Nanobody substitutions against a bacterial DUF3768 domain-containing protein

The target is a bacterial DUF3768 domain-containing protein: MNTEEITKIAALNDEYRRGTRFTVTRGVQEVIDFLGLIQAVRDYANFNEDNDPYGEHAFGKLDWYEETIYWKIDYYDQMLETWHSPLSPDCHRVLTIMLAEEY

The starting binder is a nanobody (VHH), numbered sequentially along its chain: QVQLVESGGGSVQPGESLRLSCQASGRTDIIILMAWYRQAPGKQRELVARITIYGIIDYGDSAWGRFTISRDNTRNTVYLQMTSLNVEDTAVYYCNGKTPSLGHPNKRESYWGRGTQVTVSS

Predicted starting complex, target first:
């Protein structure tokens, strides 16, 4: 996969993460200032070669009060049954926000 | 871990209706896809209907035009409304739920209920 394709994947993932669709674990639903955490995930920009080595913007880690939070984007077909290319117009993303201990 | 319990099965006559329910518990917070499958004696398990967390629905060939899948998120329950039942619909109906694998990118976990028997006979 070339740099142009990776840059496009990251842009699509950033756009999706800033949207209104996400899945949160039960642990995340009970954190201090839940709505603030959701906004922090939407605004997440702390990507670097150590935590995002492929540059796709598909995973992130942030500290939230006494919790460590992970979020990730998975790529599926429209029915969420099988993997689908993140560049496909038919790709259906799922954003999951979880506690590190649930990972 | 997700637990799924089906109910609503029973014996009916051809042309009658049944509504199946599947109650989810446990890690219901991350379920992304719910489905009904069925297995008749001597046959392989087949998809009846499935519904995503976004409300996208797909029906198997045997269910088309006669069955309706729906989901009640407040009760963590998925339903299968079956109408115009015939003898060929006799089967054990299984609820299936899928979640993302939290520790593996793009992987899913799959969970099954024990099934509920539907019998259509005159």
């Amino acid at each position: 996969m070339n740099t142009e394709e990776i840059t496009k994947i990251a842009a699509l993932n950033d756009e999706y993460r800033r949207g209104t669709r996400f899945t949160v674990t039960r642990g995340v639903q009970e954190v201090i200032d839940f709505l603030g955490l959701i906004q922090a995930v939407r605004d997440y920009a702390n990507f670097n070669e150590d935590n995002d080595p492929y540059g796709e913007h598909a995973f992130g880690k942030l500290d939230w009060y006494e919790e460590t939070i992970y979020w990730k984007i998975d790529y599926y077909d429209q029915m969420l049954e099988t993997w689908h290319s993140p560049l496909s117009p038919d790709c259906h993303r799922v954003l999951t926000i979880m506690l590190a201990e649930e990972y | 871990q997700v637990q799924l319990v089906e109910s609503g099965g029973g014996s009916v006559q051809p042309g009658e209706s049944l509504r199946l329910s599947c109650q989810a518990s446990g890690r219901t917070d991350i379920i992304i896809l719910m489905a009904w499958y069925r297995q008749a004696p001597g046959k392989q398990r087949e998809l009846v209907a499935r519904i995503t967390i976004y409300g996208i629905i797909d029906y198997g060939d045997s269910a088309w035009g006669r069955f309706t899948i729906s989901r009640d998120n407040t009760r963590n329950t998925v339903y299968l409304q079956m109408t115009s039942l015939n003898v060929e619909d006799t089967a054990v109906y299984y609820c299936n739920g899928k979640t993302p694998s939290l520790g593996h990118p793009n992987k899913r976990e799959s969970y099954w209920g024990r099934g509920t028997q539907v019998t259509v006979s005159s």

All structures, and the effect of each sequence change, are computed rather than measured.

In trial 1, the T52D/Y54L/S101Y variant is predicted to bind the target far worse than the starting design. In the binder's CDR2, T52 rests against target M79 and L80, while Y54 hydrogen-bonds to target Y16 and lies against R21. In CDR3, the backbone of S101 bonds to target K72. The variant has no reliable placement on the target, and the loss cannot be assigned to any one substitution. The starting sequence remains the working design.

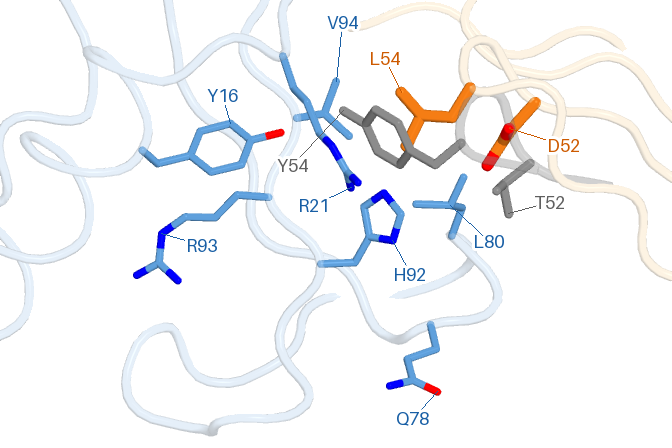
Binder Y54L and T52D near target Y16, R21, Q78 and L80, with old side chains in gray, new ones in orange and target residues in blue. Throughout, dashed lines are the polar contacts of just the one model drawn; some don't hold up in repeat predictions, and the text doesn't count them.

In trial 2, the binder bearing L102M is predicted to underperform the working design. L102, in CDR3, sits against target M98 and E102. Methionine keeps the M98 contact but exchanges E102 for target Y103. Both side chains are hydrophobic, so the difference probably lies in shape, with branched leucine fitting better than the longer, more flexible methionine.

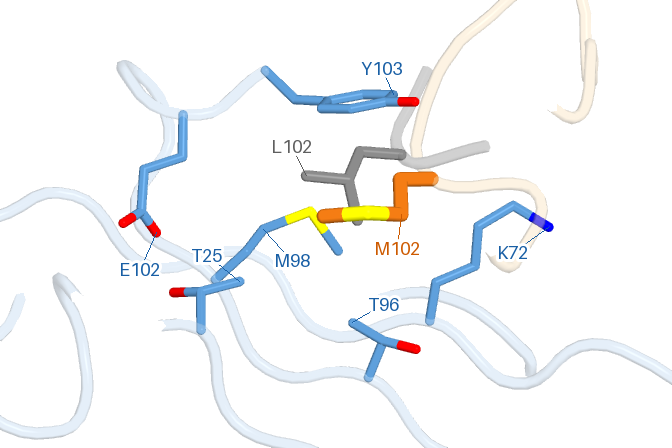
Binder L102M with target M98, E102 and Y103.

In trial 3, the I32T/D58E/G103R change seems to hurt predicted binding badly. Beforehand, I32 in CDR1 contacts target Y76 and L80, D58 in CDR2 contacts target M79, and G103 in CDR3 only grazes target Y103. No dependable bound arrangement emerges for the variant. A smaller, polar threonine may suit the hydrophobic Y76 and L80 surface poorly, but either of the other substitutions could also be responsible.

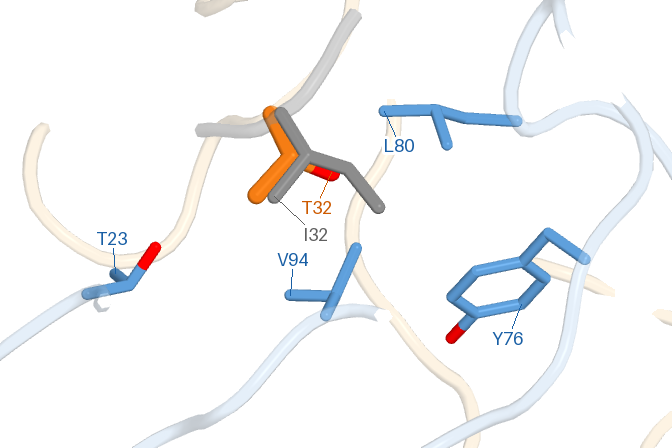
Binder I32T, overlaid on the working design's pose, with target T23, Y76, L80 and V94.

In trial 4, the R50N variant is predicted to bind the target worse. R50, in CDR2, lies against target M79 and E81 and forms a salt bridge with E81. Asparagine offers only a hydrogen bond to E81. The short, neutral amide apparently cannot make up for the charge and reach of arginine.

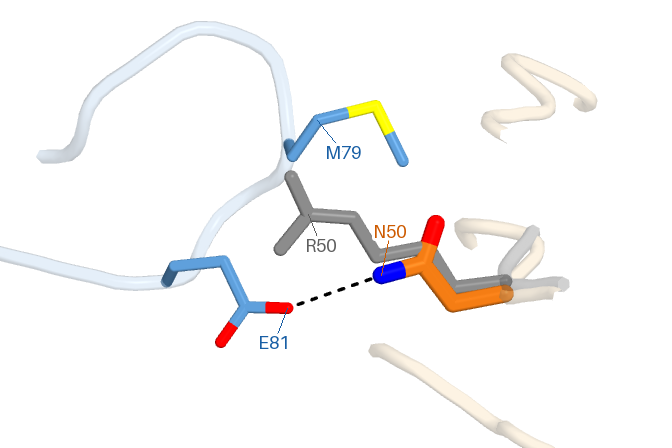
Binder R50N with target M79 and E81.

In trial 5, the binder bearing I32G falls far below the working design in predicted binding. Glycine removes the side chain that meets target Y76 and L80, and the binder can no longer be placed with confidence. Because this substitution comes alone, it suggests that hydrophobic contact here anchors the interface, although added flexibility in CDR1 may contribute to the loss.

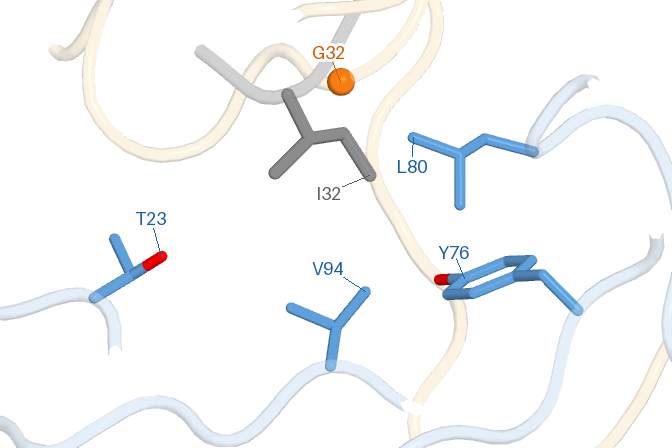
Binder I32G with target T23, Y76, L80 and V94.

In trial 6, the T52W change seems to hurt modelled binding severely. The small threonine fits against target M79 and L80, whereas the tryptophan variant has no well-defined position on the target. A likely reason is that the binder lies too close to this target loop to accommodate an indole ring.

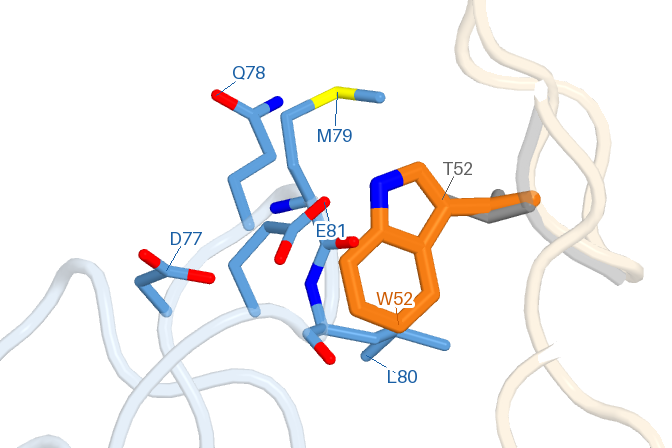
Binder T52W, overlaid on the working design's pose, with the target loop from D77 to E81.

In trial 7, the Y54I variant is expected to bind the target far worse. Tyrosine provides a hydrogen bond to target Y16 and a broad surface against target R21. Isoleucine has neither the hydroxyl nor the flat ring, and the variant's binding geometry is uncertain. Hydrophobicity alone appears insufficient at this position.

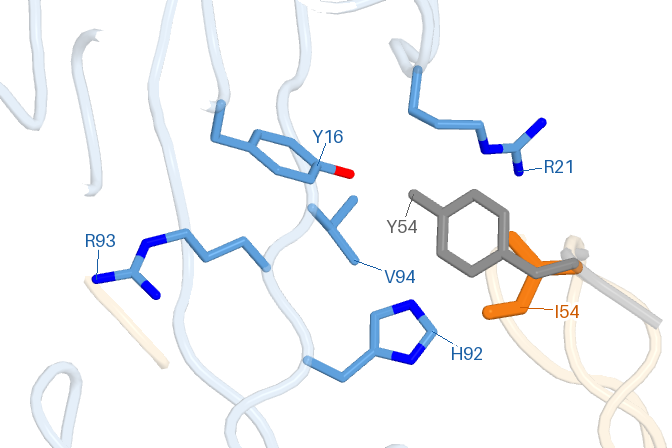
Binder Y54I with target Y16, R21, H92 and R93.

In trial 8, the binder bearing R108Q is predicted to outperform the working design. R108, in CDR3, contacts target Y76 and E81, hydrogen-bonds to the backbone of L80 and E81, and forms a salt bridge with E81. Glutamine retains the packing and the L80 bond but gives up both polar links to E81. Elsewhere, binder I32 gains contact with target V94 and binder L102 with target T25. Binder T28 loses its bond to target R26, and binder I30 and R50 stop packing against target T23 and E81, respectively.

These contacts do not clearly explain the gain. One possibility is that target E81, already paired with binder R50 and K98, has little use for another positive neighbour. R108Q is carried into the working design.

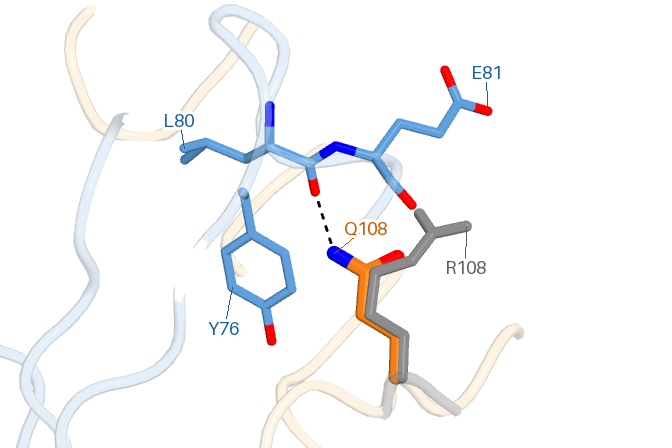
Binder R108Q with target Y76, L80 and E81.

In trial 9, the L102D change seems to hurt predicted binding greatly. Binder L102 now nestles against target T25, M98 and E102, and with aspartate there is no trustworthy bound structure. A carboxylate would probably be costly to bury against methionine and would be repelled by the nearby glutamate.

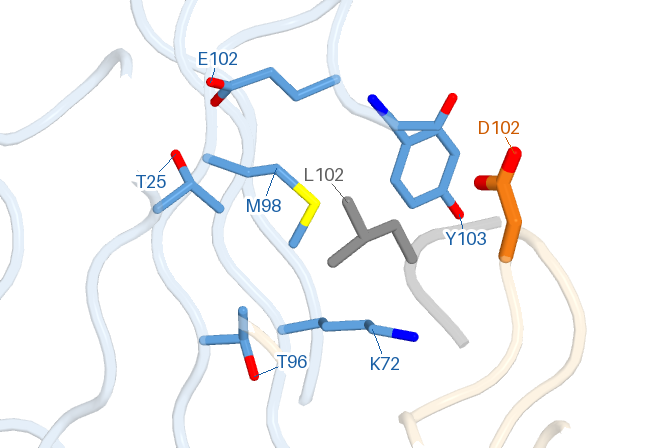
Binder L102D with target T25, M98 and E102.

In trial 10, the T52N/K98R/P105R variant is predicted to bind the target better. Binder N52 keeps threonine's contacts with target M79 and L80 and adds hydrogen bonds to the backbone of Q78 and M79, a role that suits a compact amide. In CDR3, K98 has a salt bridge with target E81, which its arginine replacement only brushes in this model.

The largest change in contacts is at binder position 105. Proline hardly reaches target D74, whereas arginine forms a salt bridge with target E56, lies along A58, K72 and Y75, and hydrogen-bonds to Y75 and the I73 backbone. Binder I30 and I53 also gain contact with target T23 and L80, respectively, and the binder's H104 backbone bonds to target K72, while binder Q108 loses its packing against target E81. N52 and R105 are both plausible sources of the gain, but neither is tested alone. All three substitutions are carried forward.

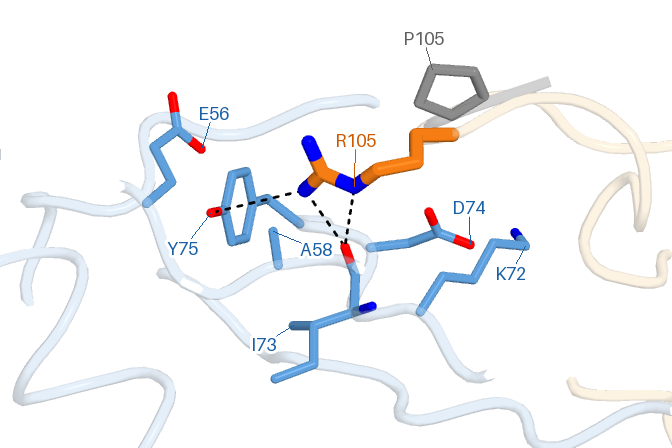
Binder P105R with target E56, A58, K72, I73 and Y75.

In trial 11, the binder bearing I56R outperforms the working design in computed binding. In CDR2, isoleucine rests on target Q78 and M79. Arginine preserves both contacts and adds a hydrogen bond to Q78, so it probably benefits from having both a hydrocarbon stem and a polar tip. In CDR1, D29 gains a bond to target Q29 while losing its packing against target T25 and R26 and its bond to the R26 backbone. I56R joins the working design, in which binder R98 also forms a salt bridge with target E81.

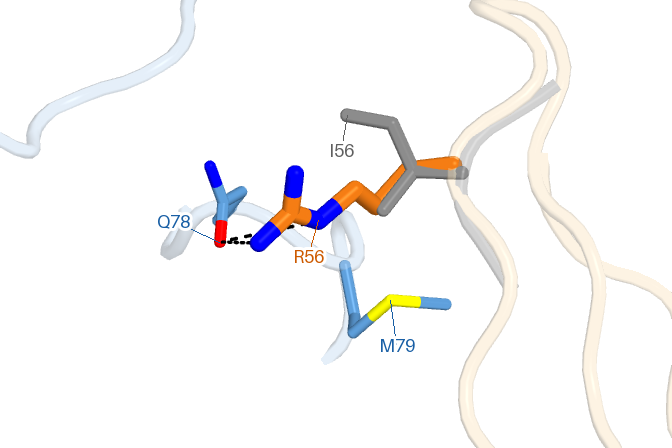
Binder I56R with target Q78 and M79.

In trial 12, the G26Y/R50L/N106V change seems to hurt predicted binding badly. In CDR1, the backbone of G26 bonds to target R26, but tyrosine finds no stable partner. Binder L50 touches target M79 and E81 without arginine's salt bridge. In CDR3, V106 still meets target W83 but lacks the hydrogen bonds that N106 makes to target D74 and the Y75 backbone. The binder also loses the D29 salt bridge to target R26, the I53 contact with target L80 and the Y54 bond to the target's R93 backbone. The lost charge at position 50 echoes trial 4, although the damage may come from any of the three sites.

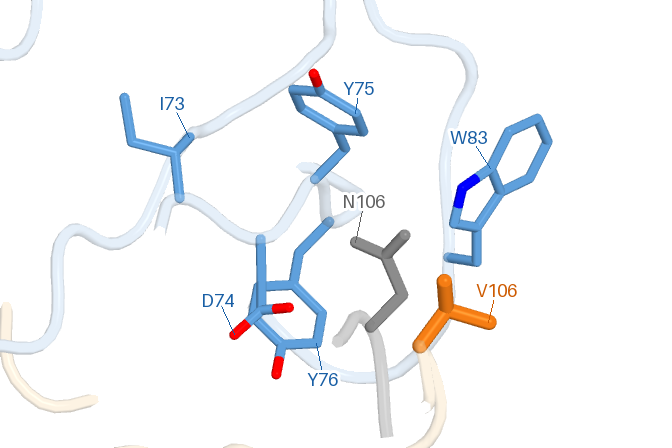
Binder N106V with target D74, Y75 and W83.

In trial 13, the G103F/N106G/Q108S variant is predicted to bind the target far worse. Binder F103 makes solid contact with target Y103, which glycine only skims. However, G106 keeps just its backbone bond to target D74, losing Y75 and W83. Binder S108 scarcely reaches target E81 and lacks glutamine's contacts with Y76 and the L80 backbone. Binder D29 and R98 lose their salt bridges and I30 leaves target T25, although D29 picks up target T25 and the R26 backbone. Shortening two CDR3 side chains may cost more than the new ring provides, but their separate effects are unknown.

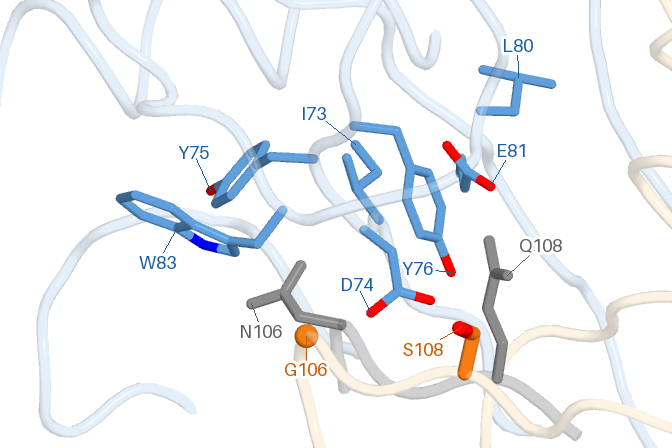
Binder N106G and Q108S with target D74, Y75, Y76, L80, E81 and W83.

In trial 14, the binder bearing L102I is expected to underperform the working design. Leucine touches target T25, M98 and E102, while isoleucine touches M98 and Y103. Binder R56 also loses its hydrogen bond to target Q78. The shift toward target Y103 resembles that of methionine in trial 2. Since isoleucine and leucine are isomers, the site appears sensitive to where the side chain branches.

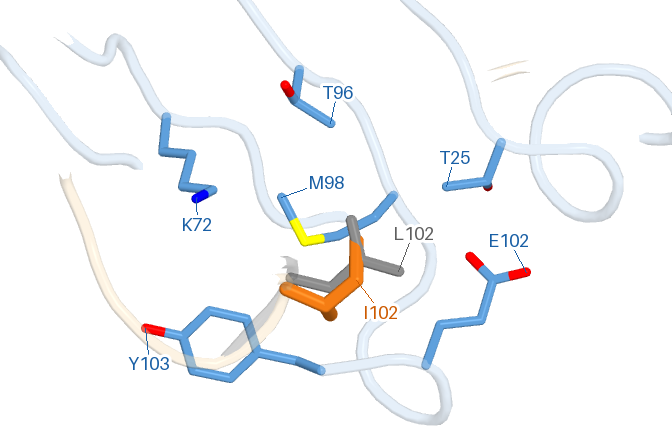
Binder L102I with target T25, M98, E102 and Y103.

In trial 15, the Y54L change seems to hurt modelled binding severely. In the working design, Y54 lies against target R21 and L80 and hydrogen-bonds to Y16 and the R93 backbone. Leucine keeps the packing and adds target H92, but makes neither bond, and binder R98 loses its hold on target E81. Together with Y54I, this suggests that the site needs a ring that carries a hydroxyl out to its polar partners.

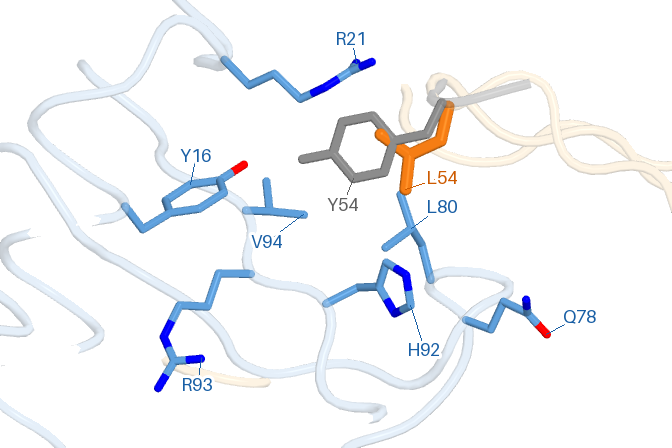
Binder Y54L with target Y16, R21, L80, H92 and R93.

In trial 16, the R56L variant is predicted to bind the target worse. Leucine still touches target Q78 but loses the hydrogen bond to it and the contact with M79. Binder N52 also loses its bond to the target's M79 backbone, and binder D29 trades target Q29 for its earlier contacts with T25 and R26. Arginine fares better than both isoleucine and leucine here, which supports a role for its length and polar tip.

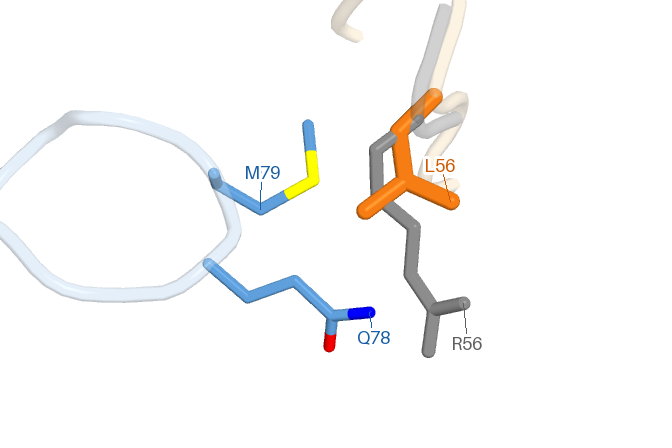
Binder R56L with target Q78 and M79.

In trial 17, the binder bearing I32F is predicted to underperform the working design by a wide margin. Phenylalanine meets target Y76 and L80 just as isoleucine does, so the differences lie elsewhere. Binder Y54 loses its bond to target Y16 and gains contact with H92, binder N52 loses its bond to the target's M79 backbone, and binder D29 shifts from target Q29 toward R26. The larger ring may push neighbouring CDR2 out of position. With I32G, this points to a site that tolerates only a limited range of sizes.

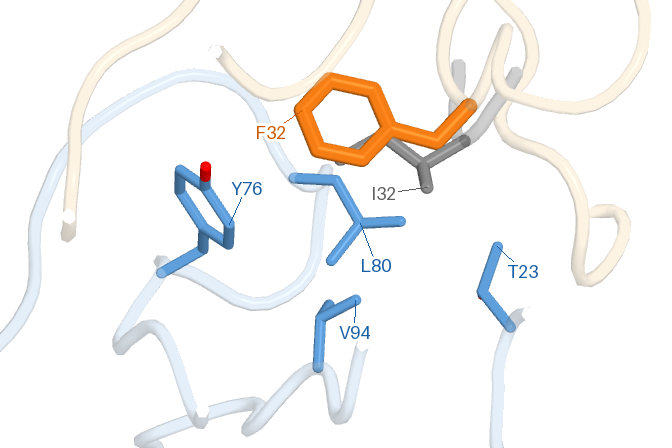
Binder I32F with target T23, Y76, L80 and V94.

The best design overall is the working design from trial 11, which carries T52N/I56R/K98R/P105R/R108Q. It is predicted to bind far better than the starting design, with a confidently modelled interface.

Its sequence is: QVQLVESGGGSVQPGESLRLSCQASGRTDIIILMAWYRQAPGKQRELVARINIYGRIDYGDSAWGRFTISRDNTRNTVYLQMTSLNVEDTAVYYCNGRTPSLGHRNKQESYWGRGTQVTVSS

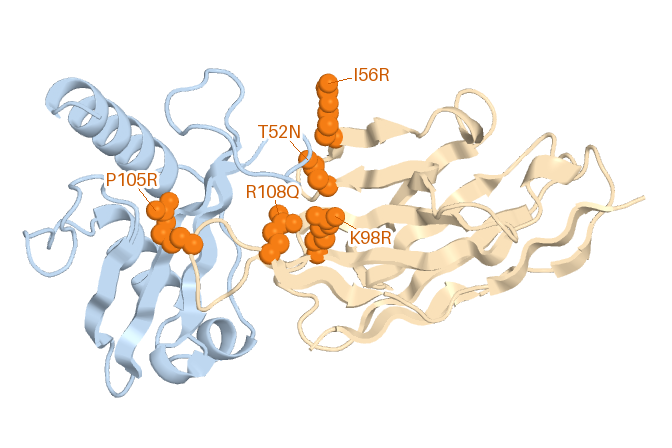
The whole final complex, with the target in pale blue, the binder in pale orange and side chains that differ from the start as orange spheres.

The predictions favor a binder that fits closely around the target stretch from Y76 to E81, with side chains of specific shape at binder positions 32, 54 and 102. Position 32 suits a medium-sized hydrophobic residue, isoleucine, against target Y76 and L80. Position 54 suits tyrosine, which can bond to target Y16 and the R93 backbone, and position 102 suits leucine against target T25, M98 and E102.

Around these, the predictions favor arginine at binder position 50 to pair with target E81, arginine at 56 to reach target Q78, and glutamine over arginine at 108. With support only from combined substitutions, they also favor a compact N52 bonding to the target's loop backbone, R105 reaching target E56, R98 near target E81, and N106 held against target D74, Y75 and W83. They argue against glycine or phenylalanine at binder position 32, great bulk at 52, aliphatic replacements at 54 or 56, loss of the positive charge at 50, and an acidic or differently shaped side chain at 102.